# Covering the Helical Face of a Fido Domain: A Binder Design Walkthrough

## The surface to be covered

The surface in question was a broad, mostly greasy face built from the target's helices. Trp53, Ala57, Ile60, His61 and Val64 lined one side of it; Leu78, Ala81, Ser85, Phe88 and Leu89 lined another. Asp82 added a negative charge, and the stretch from Gly72 to Arg75 offered exposed backbone and two positive side chains, Lys74 and Arg75. The target was a bacterial Fido domain-containing protein.

Target sequence: MNWITIEELILIHEWVIKETGGVHGITNPGGLESALTRPFTTFKGQGLFPDLWSKVAALIHSLVSFHPFADGNKRTALVAADVWSVAFLQGQKGACPL

The binder was a 75-residue miniprotein. Its second and third helices supplied most of the contacts, and an acidic loop between them reached the Gly72–Arg75 stretch.

Starting binder sequence: QSLKELAEELKKIILSLDPSMQGAARALAEIAEAAEENPNMPDDPDSPNPEEDNKRFLIQLALVIIRFIKRKKAQ

Computed backbone of the complex, before any changes:
Amino acid sequence: MNWITIEELILIHEWVIKETGGVHGITNPGGLESALTRPFTTFKGQGLFPDLWSKVAALIHSLVSFHPFADGNKRTALVAADVWSVAFLQGQKGACPL
Amino acid sequence: QSLKELAEELKKIILSLDPSMQGAARALAEIAEAAEENPNMPDDPDSPNPEEDNKRFLIQLALVIIRFIKRKKAQ
């Protein structure tokens, strides 16, 4: 599926800070990786976040709770959610991964 | 207007546009609750008005959901 990598999320954050202001930097890199992996967590063989919007909520909650970036965690979360929603729709149509 | 009250208004708008978006409406409410429980979670540590930041954030999340609805209908 066309989901955001850690590298893409960092690029989104750099763009967000460049365009809208704030301090650059990653203050909690473990929290950043965790935020991207949590939406795909399984429990007893079942996804904990089975639909797009439960996954989006999990990502946003993790970014705003762990504060992995110095600034722009909420703004970055919003852009990432939009990118994920587009990738979800493209995946339903068989779009190439990026 | 409180963040919870704003979330309820935004959920109504989302569901009026597409009643199948129950998951997105729930996600909006959960994020609003989390933000209300953590009022000192600014997007910018120097923000002079974190309550307004949270309201703007929630409105922007609703706009992401509305754009998704429009994209889905265009397919």

In this starting design, Phe57, Leu61, Val64, Ile65 and Phe68 of the third helix lay over the greasy surface. Ala24, Ala27 and Ile31 of the second helix covered Trp53, Ile60 and His61. In the loop, Asp43 formed a salt bridge with target Arg75.

The structures and the rankings alike came from computation; nobody measured binding. Each candidate was compared with the current lead, the best design up to that point.

## The acidic loop and the third helix

The first candidate carried one substitution, methionine in place of Asp44, in the loop. It ranked about the same as the starting design, which remained the current lead. Asp44 had made no steady contact with the target, whereas Met44 lay against target Arg75. The likely reason for so little change is that a flexible, uncharged side chain gained only a modest contact there.

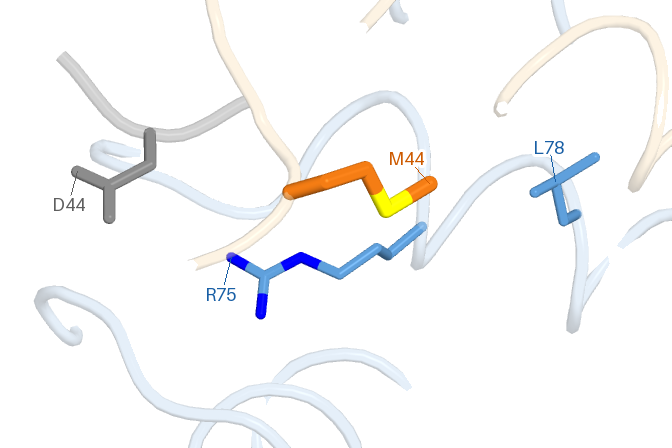
Methionine in place of Asp44, with the old binder laid onto the new pose: old side chain gray, new one orange, target residues Arg75 and Leu78 blue. These views use one predicted model apiece and draw its polar contacts as dashes; the text goes by what most predictions agree on, which may be fewer bonds.

The next candidate combined two substitutions on the third helix: threonine in place of Phe57 and tyrosine in place of Val64. It was a poorer predicted binder, and the lead stood. Phe57 had covered target Ile60, Lys74 and Leu78; Thr57 kept only Leu78. Tyr64 gave up Ala81, touching Leu78 and Asp82 instead. The smaller, more polar threonine probably covered the greasy surface less well, but the pair cannot be separated.

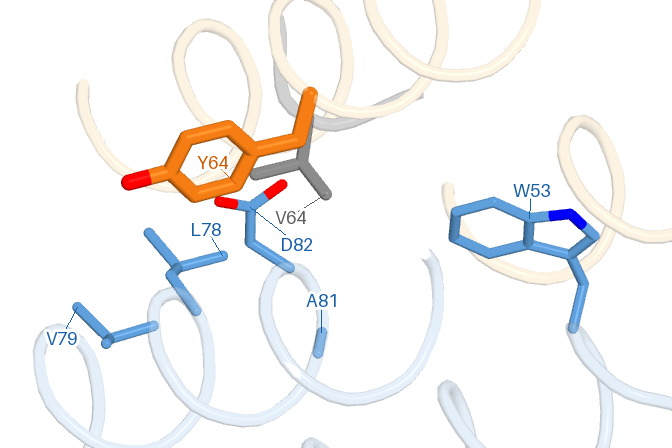
Tyrosine in place of Val64, with target residues Trp53, Leu78, Val79, Ala81 and Asp82.

Then came tyrosine in place of Arg67, also on the third helix. Its rank was essentially unchanged, so the lead was kept. Arg67 had formed a salt bridge with target Asp82, and Tyr67 made no steady contact at all. Binder Arg71 still paired with Asp82, which may be why losing one positive charge cost so little.

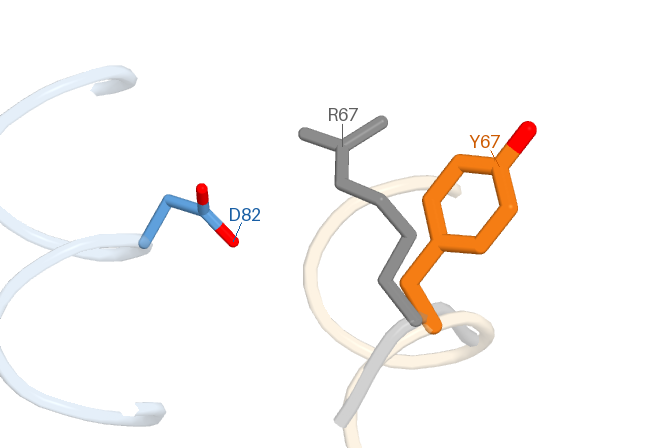
Tyrosine in place of Arg67, with target residue Asp82.

## The connecting loop, the second helix and the tail

The following candidate had glutamine in place of Pro39, in the loop, and alanine in place of Lys70, on the third helix. It ranked better and became the current lead, with both substitutions carried forward. Neither position touched the target before or after. Elsewhere, the side chain of Gln75 gained a hydrogen bond to the backbone of target Leu89, while Met41 and Leu61 lost some contacts. These mixed changes do not explain the gain.

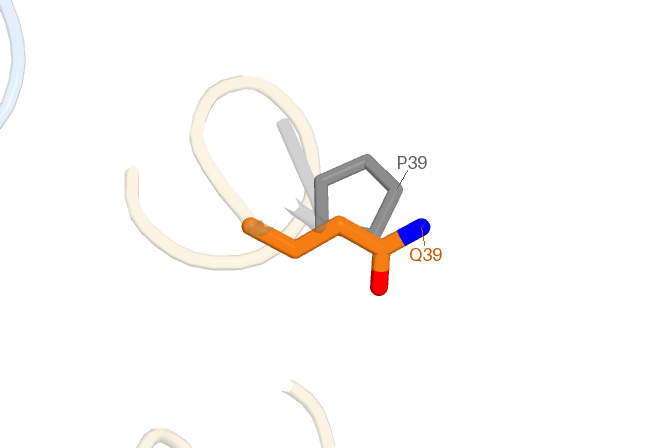
Glutamine in place of Pro39; no target residue is close enough to be drawn.

On that lead, isoleucine was placed in place of Glu30, on the second helix, and threonine in place of Asn49, in the loop. This candidate was a better predicted binder, so both substitutions joined the lead. Glu30 had only grazed target Ala57, and Ile30 only grazed His61; position 49 touched nothing. Trading a charge for a greasy side chain at the edge of a greasy surface may have helped, but the contacts were too slight to settle it.

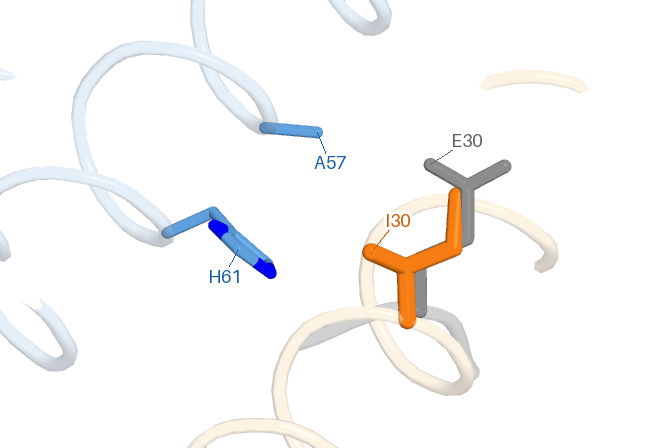
Isoleucine in place of Glu30, with target residues Ala57 and His61.

Attention moved to the end of the chain, with aspartate in place of Lys72 and alanine in place of Gln75. Predicted affinity was lower, and the lead did not change. Asp72 still lay against target Leu89, as Lys72 had, but Ala75 lost the contact that Gln75 had made with Lys93. The short alanine probably could not reach that far, though the share owed to each substitution is unknown.

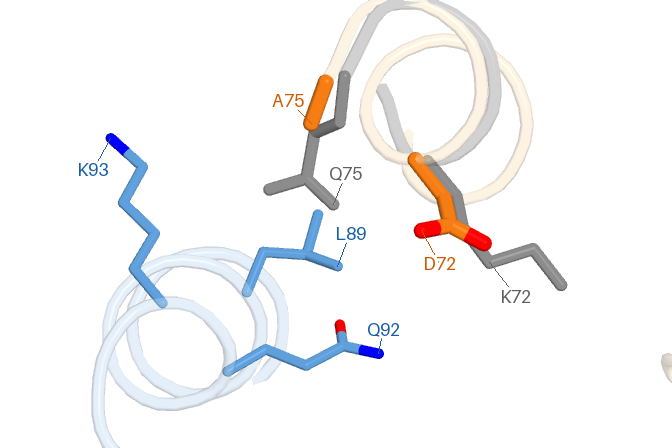
Aspartate in place of Lys72 and alanine in place of Gln75, with target residues Leu89, Gln92 and Lys93.

## Back to the second helix and the acidic loop

Two glutamates came next, one in place of Ala34 on the second helix and one in place of Asp44 in the loop. The candidate ranked level with the lead, which was retained. Glu34 added a hydrogen bond to target His61. Glu44 formed a salt bridge with Arg75 and hydrogen bonds to the backbone of Gly72 and Asn73, but it also sat near the like charge of Asp71. That repulsion may have offset part of the gain.

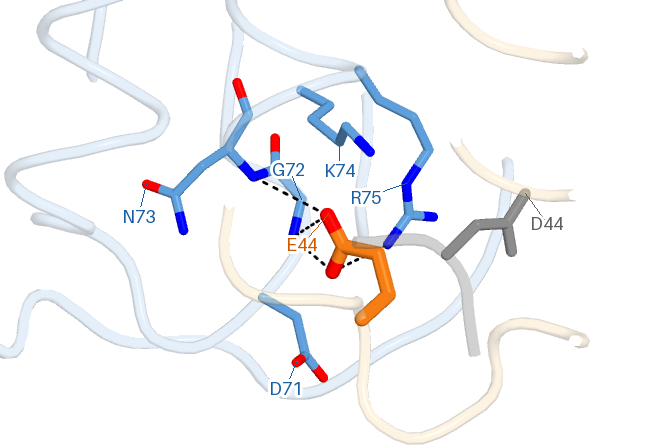
Glutamate in place of Asp44, with the old binder laid onto the new pose and target residues Asp71, Gly72, Asn73, Lys74 and Arg75.

A single substitution followed: glutamate in place of Ala29, on the second helix. It made no real difference to the ranking, and the lead carried on unaltered. Neither Ala29 nor Glu29 had a steady contact with the target, and no other contact shifted, so little change was to be expected.

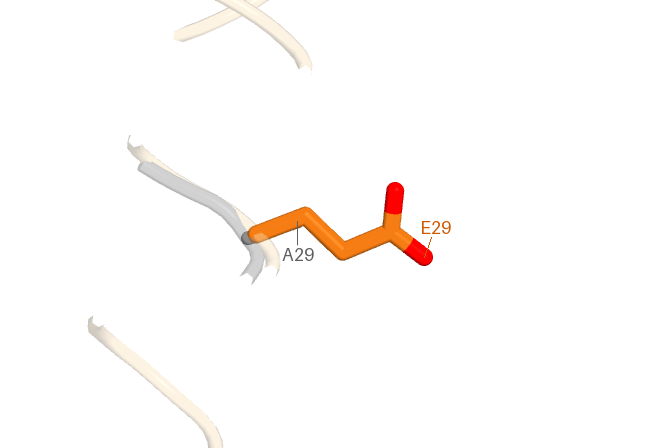
Glutamate in place of Ala29; no target residue is close enough to be drawn.

The next pair was glutamine in place of Asn38, at the end of the second helix, and tryptophan in place of Asp43, in the loop. It was predicted to diminish binding, and was set aside. Asp43 had held target Arg75 in a salt bridge and made hydrogen bonds along the Gly72–Arg75 backbone; Trp43 made no steady contact. Gln38 kept only a light touch on Val64 and its neighbors. An uncharged tryptophan could not replace the salt bridge, which probably mattered here.

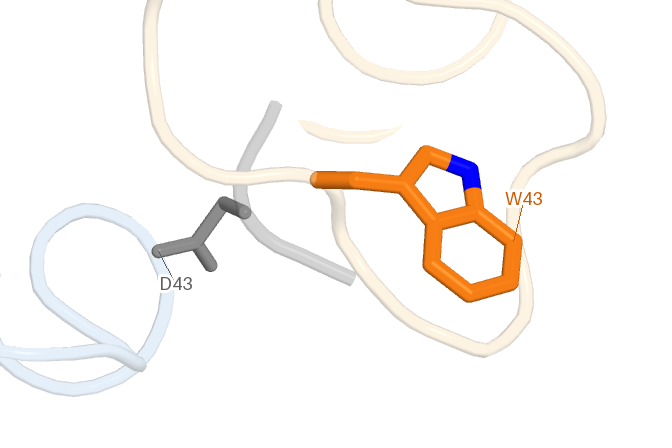
Tryptophan in place of Asp43, with the old binder laid onto the new pose; no target residue is close enough to be drawn.

## Around Leu89, Trp53 and Thr20

Position 72, on the third helix, was revisited with isoleucine in place of Lys72. The candidate ranked about the same, leaving the lead in place. Lys72 and Ile72 both lay against target Leu89. The long, greasy part of lysine can cover a leucine much as isoleucine does, which may account for the tie.

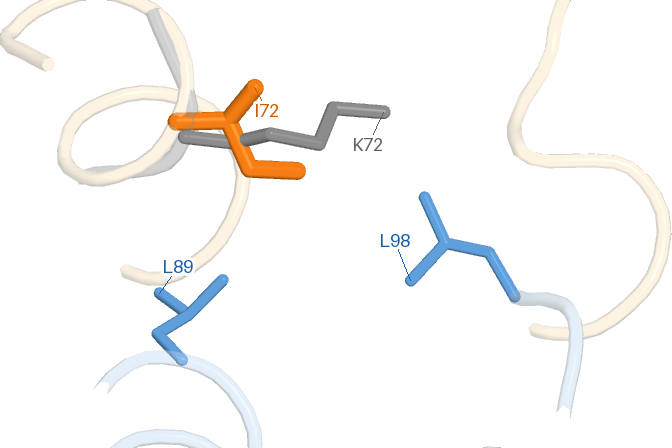
Isoleucine in place of Lys72, with target residues Leu89 and Leu98.

Valine in place of Ala24, on the second helix, was tried alone. It ranked worse than the lead and was not kept. Both side chains rested against target Trp53, and Ile30 and Leu61 even picked up contacts nearby. The contacts therefore do not show the cause; a likely one is that valine's extra bulk was unwelcome so close to the large tryptophan.

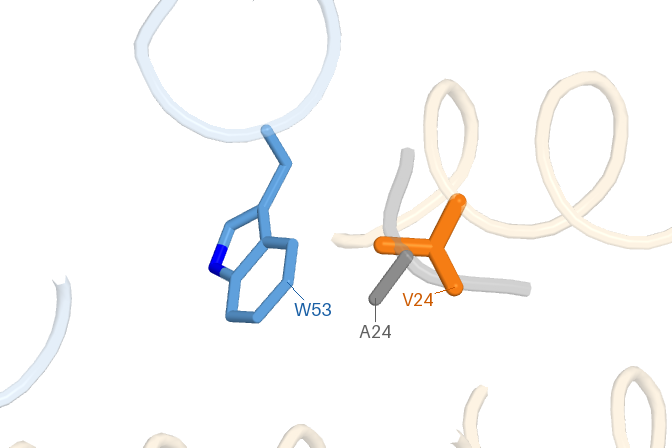
Valine in place of Ala24, with target residue Trp53.

In the loop, glutamine was introduced in place of Pro45. Predicted affinity was about the same, and the lead held. Pro45 had made only slight contact with target Thr20 and Arg75, and Gln45 made none that lasted. There was little to lose at this spot.

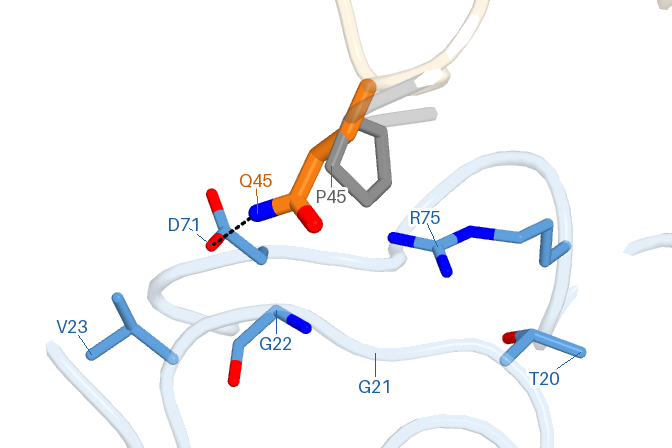
Glutamine in place of Pro45, with target residues Thr20, Gly21, Gly22, Val23, Asp71 and Arg75.

## The large side chains at the center

The next candidate joined leucine in place of Phe68, on the third helix, to tryptophan in place of Gln75, at the chain's end. It ranked far worse, and the lead was untouched. Phe68 had spread across target Leu52, Trp53, Ser85, Phe88 and Leu89; Leu68 kept only Trp53 and Ser85. Trp75 swapped Lys93 for Pro97 and Leu98. Leucine is smaller than phenylalanine and lacks its ring, so lost coverage was a probable cause, though Trp75 may have contributed.

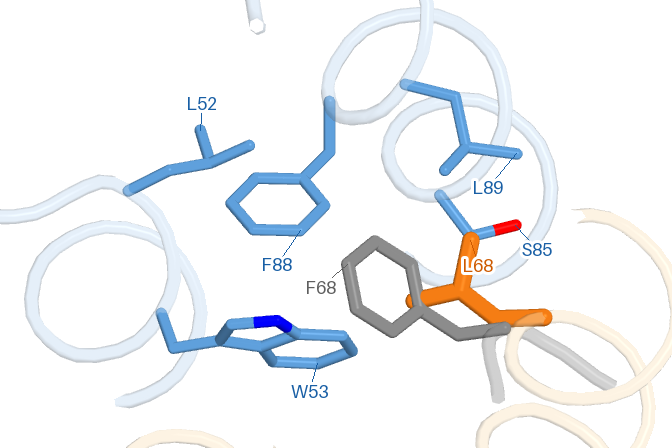
Leucine in place of Phe68, with target residues Leu52, Trp53, Ser85, Phe88 and Leu89.

Two second-helix substitutions came together after that: phenylalanine in place of Ala24 and asparagine in place of Ala34. The result was a far poorer predicted binder, and the lead remained. Phe24 touched Trp53, Ala57 and Ile60, more of the target than Ala24 had, and Asn34 formed a hydrogen bond to His61. Yet Ile31 lost Ile60, Asn38 lost Val64 and Phe68 lost Leu52. The large ring may have pushed its neighbors out of place.

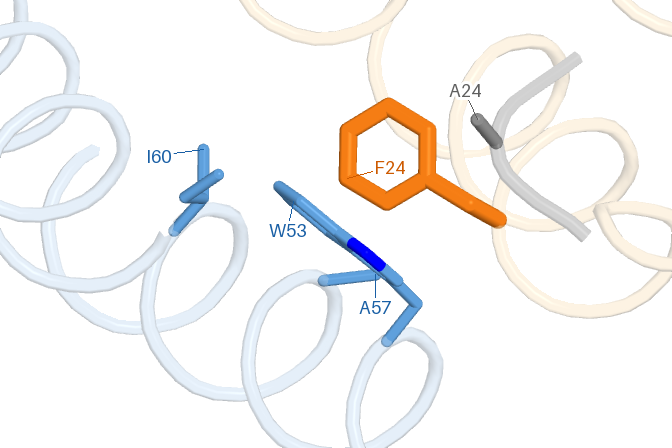
Phenylalanine in place of Ala24, with target residues Trp53, Ala57 and Ile60.

The third helix then received tyrosine in place of Phe57 and aspartate in place of Val64. This one also ranked far worse, so the lead was unchanged. Tyr57 kept every contact of Phe57, with target Ile60, Val64, Lys74 and Leu78. Asp64 lost the contact with Ala81 and placed a negative charge near Asp82. Repulsion between the two acids was the likelier problem, but tyrosine's added polarity cannot be excluded.

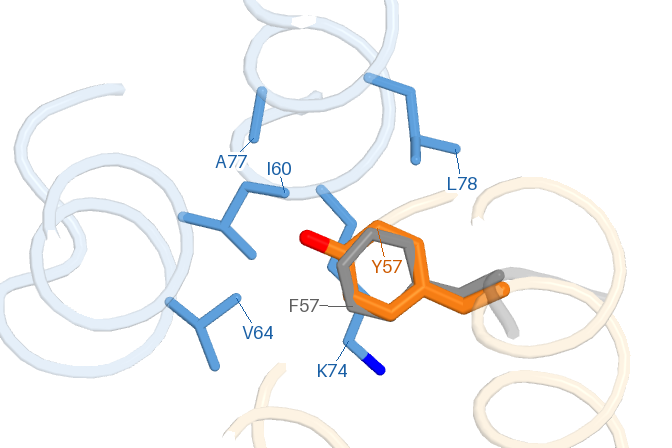
Tyrosine in place of Phe57, with target residues Ile60, Val64, Lys74, Ala77 and Leu78.

## From the first loop to the chain's end

Another pair put isoleucine in place of Met21, in the loop before the second helix, and serine in place of Asp43, in the acidic loop. The candidate ranked worse, and neither substitution was adopted. Ile21 still lay against target Trp53, as Met21 had. Ser43 lost the salt bridge with Arg75 and every other steady contact of Asp43. Serine is small and uncharged, so that loss was the more probable cause.

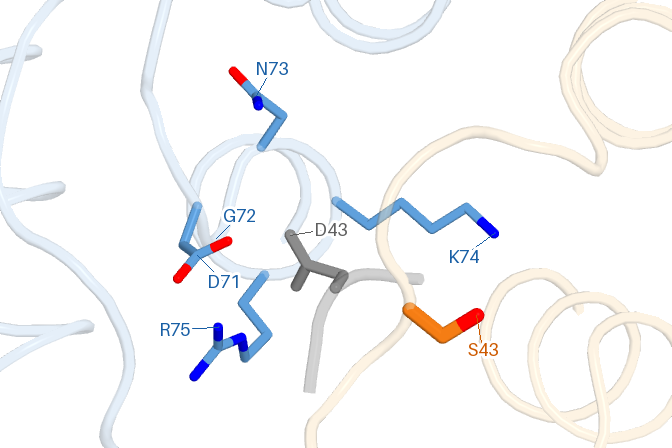
Serine in place of Asp43, with target residues Asp71, Gly72, Asn73, Lys74 and Arg75.

Position 29, on the second helix, returned with aspartate in place of Ala29. It ranked better and became the current lead. Asp29 itself touched no target residue, just as Ala29 had not. Elsewhere, Met21, Phe68 and Lys72 all gained contact with target Leu98. Those contacts may have helped, but how a distant aspartate would bring them about is not evident.

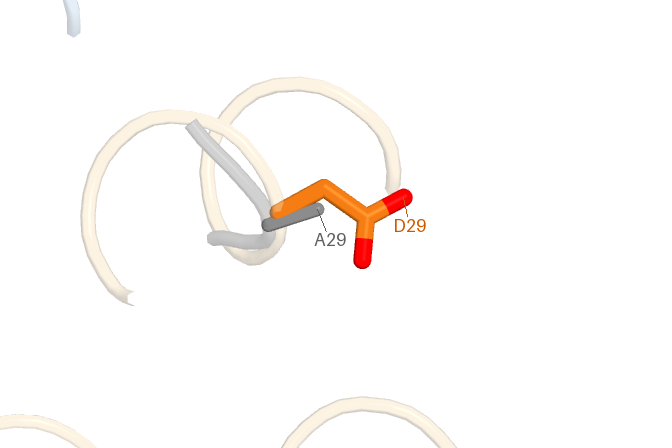
Aspartate in place of Ala29; no target residue is close enough to be drawn.

The last candidate paired leucine in place of Ile31, on the second helix, with methionine in place of Gln75, at the chain's end. It ranked about the same, and the lead was left as it stood. Leu31 kept the contacts with target Ala57, Ile60 and His61, as suits a greasy side chain of equal size. Met75 still lay against Leu89 but lost the hydrogen bond to its backbone.

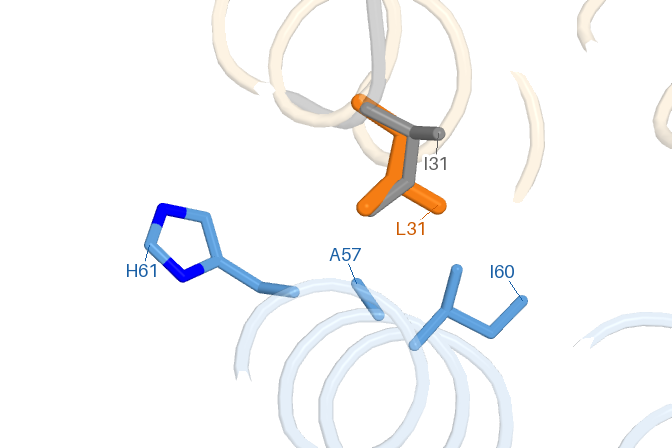
Leucine in place of Ile31, with target residues Ala57, Ile60 and His61.

## The design that came out on top

The best design was therefore the one with Asp29, Ile30, Gln39, Thr49 and Ala70. It ranked far better than the starting design, with a confidently predicted interface.

Final binder sequence: QSLKELAEELKKIILSLDPSMQGAARALDIIAEAAEENQNMPDDPDSPTPEEDNKRFLIQLALVIIRFIARKKAQ

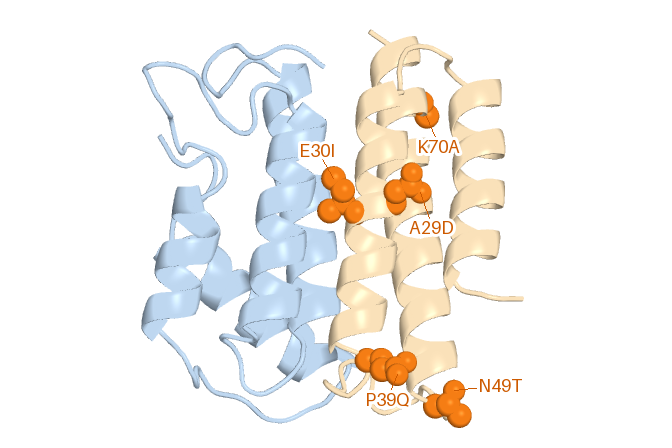
The whole final complex, target pale blue and binder pale orange, with the side chains that differ from the start as orange spheres.

## What this target wants from a binder

The predictions favor a greasy third helix at the core. Position 68 calls for a large aromatic side chain over target Leu52, Trp53, Phe88 and Leu89. Position 57 appears to want one too, over Ile60 and Leu78. Position 64 suits a compact, uncharged side chain beside Ala81 and Asp82; an acid there is best avoided. All three lessons rest on paired substitutions, so they keep some doubt.

On the second helix, position 24 should stay small against Trp53: valine alone ranked worse, and phenylalanine, in a pair, far worse. Position 31 needs a greasy side chain, and leucine seemed to serve as well as isoleucine.

In the loop, an acid at position 43 is favored opposite Arg75 and the nearby backbone. Both uncharged replacements ranked worse, though each had a partner. Positions 44, 45 and 67 were more forgiving, and position 72 accepted isoleucine as readily as lysine.

Finally, the substitutions that improved the ranking had little or no direct contact with the target. Residues outside the interface deserve testing as well, even when the contacts cannot say why they help.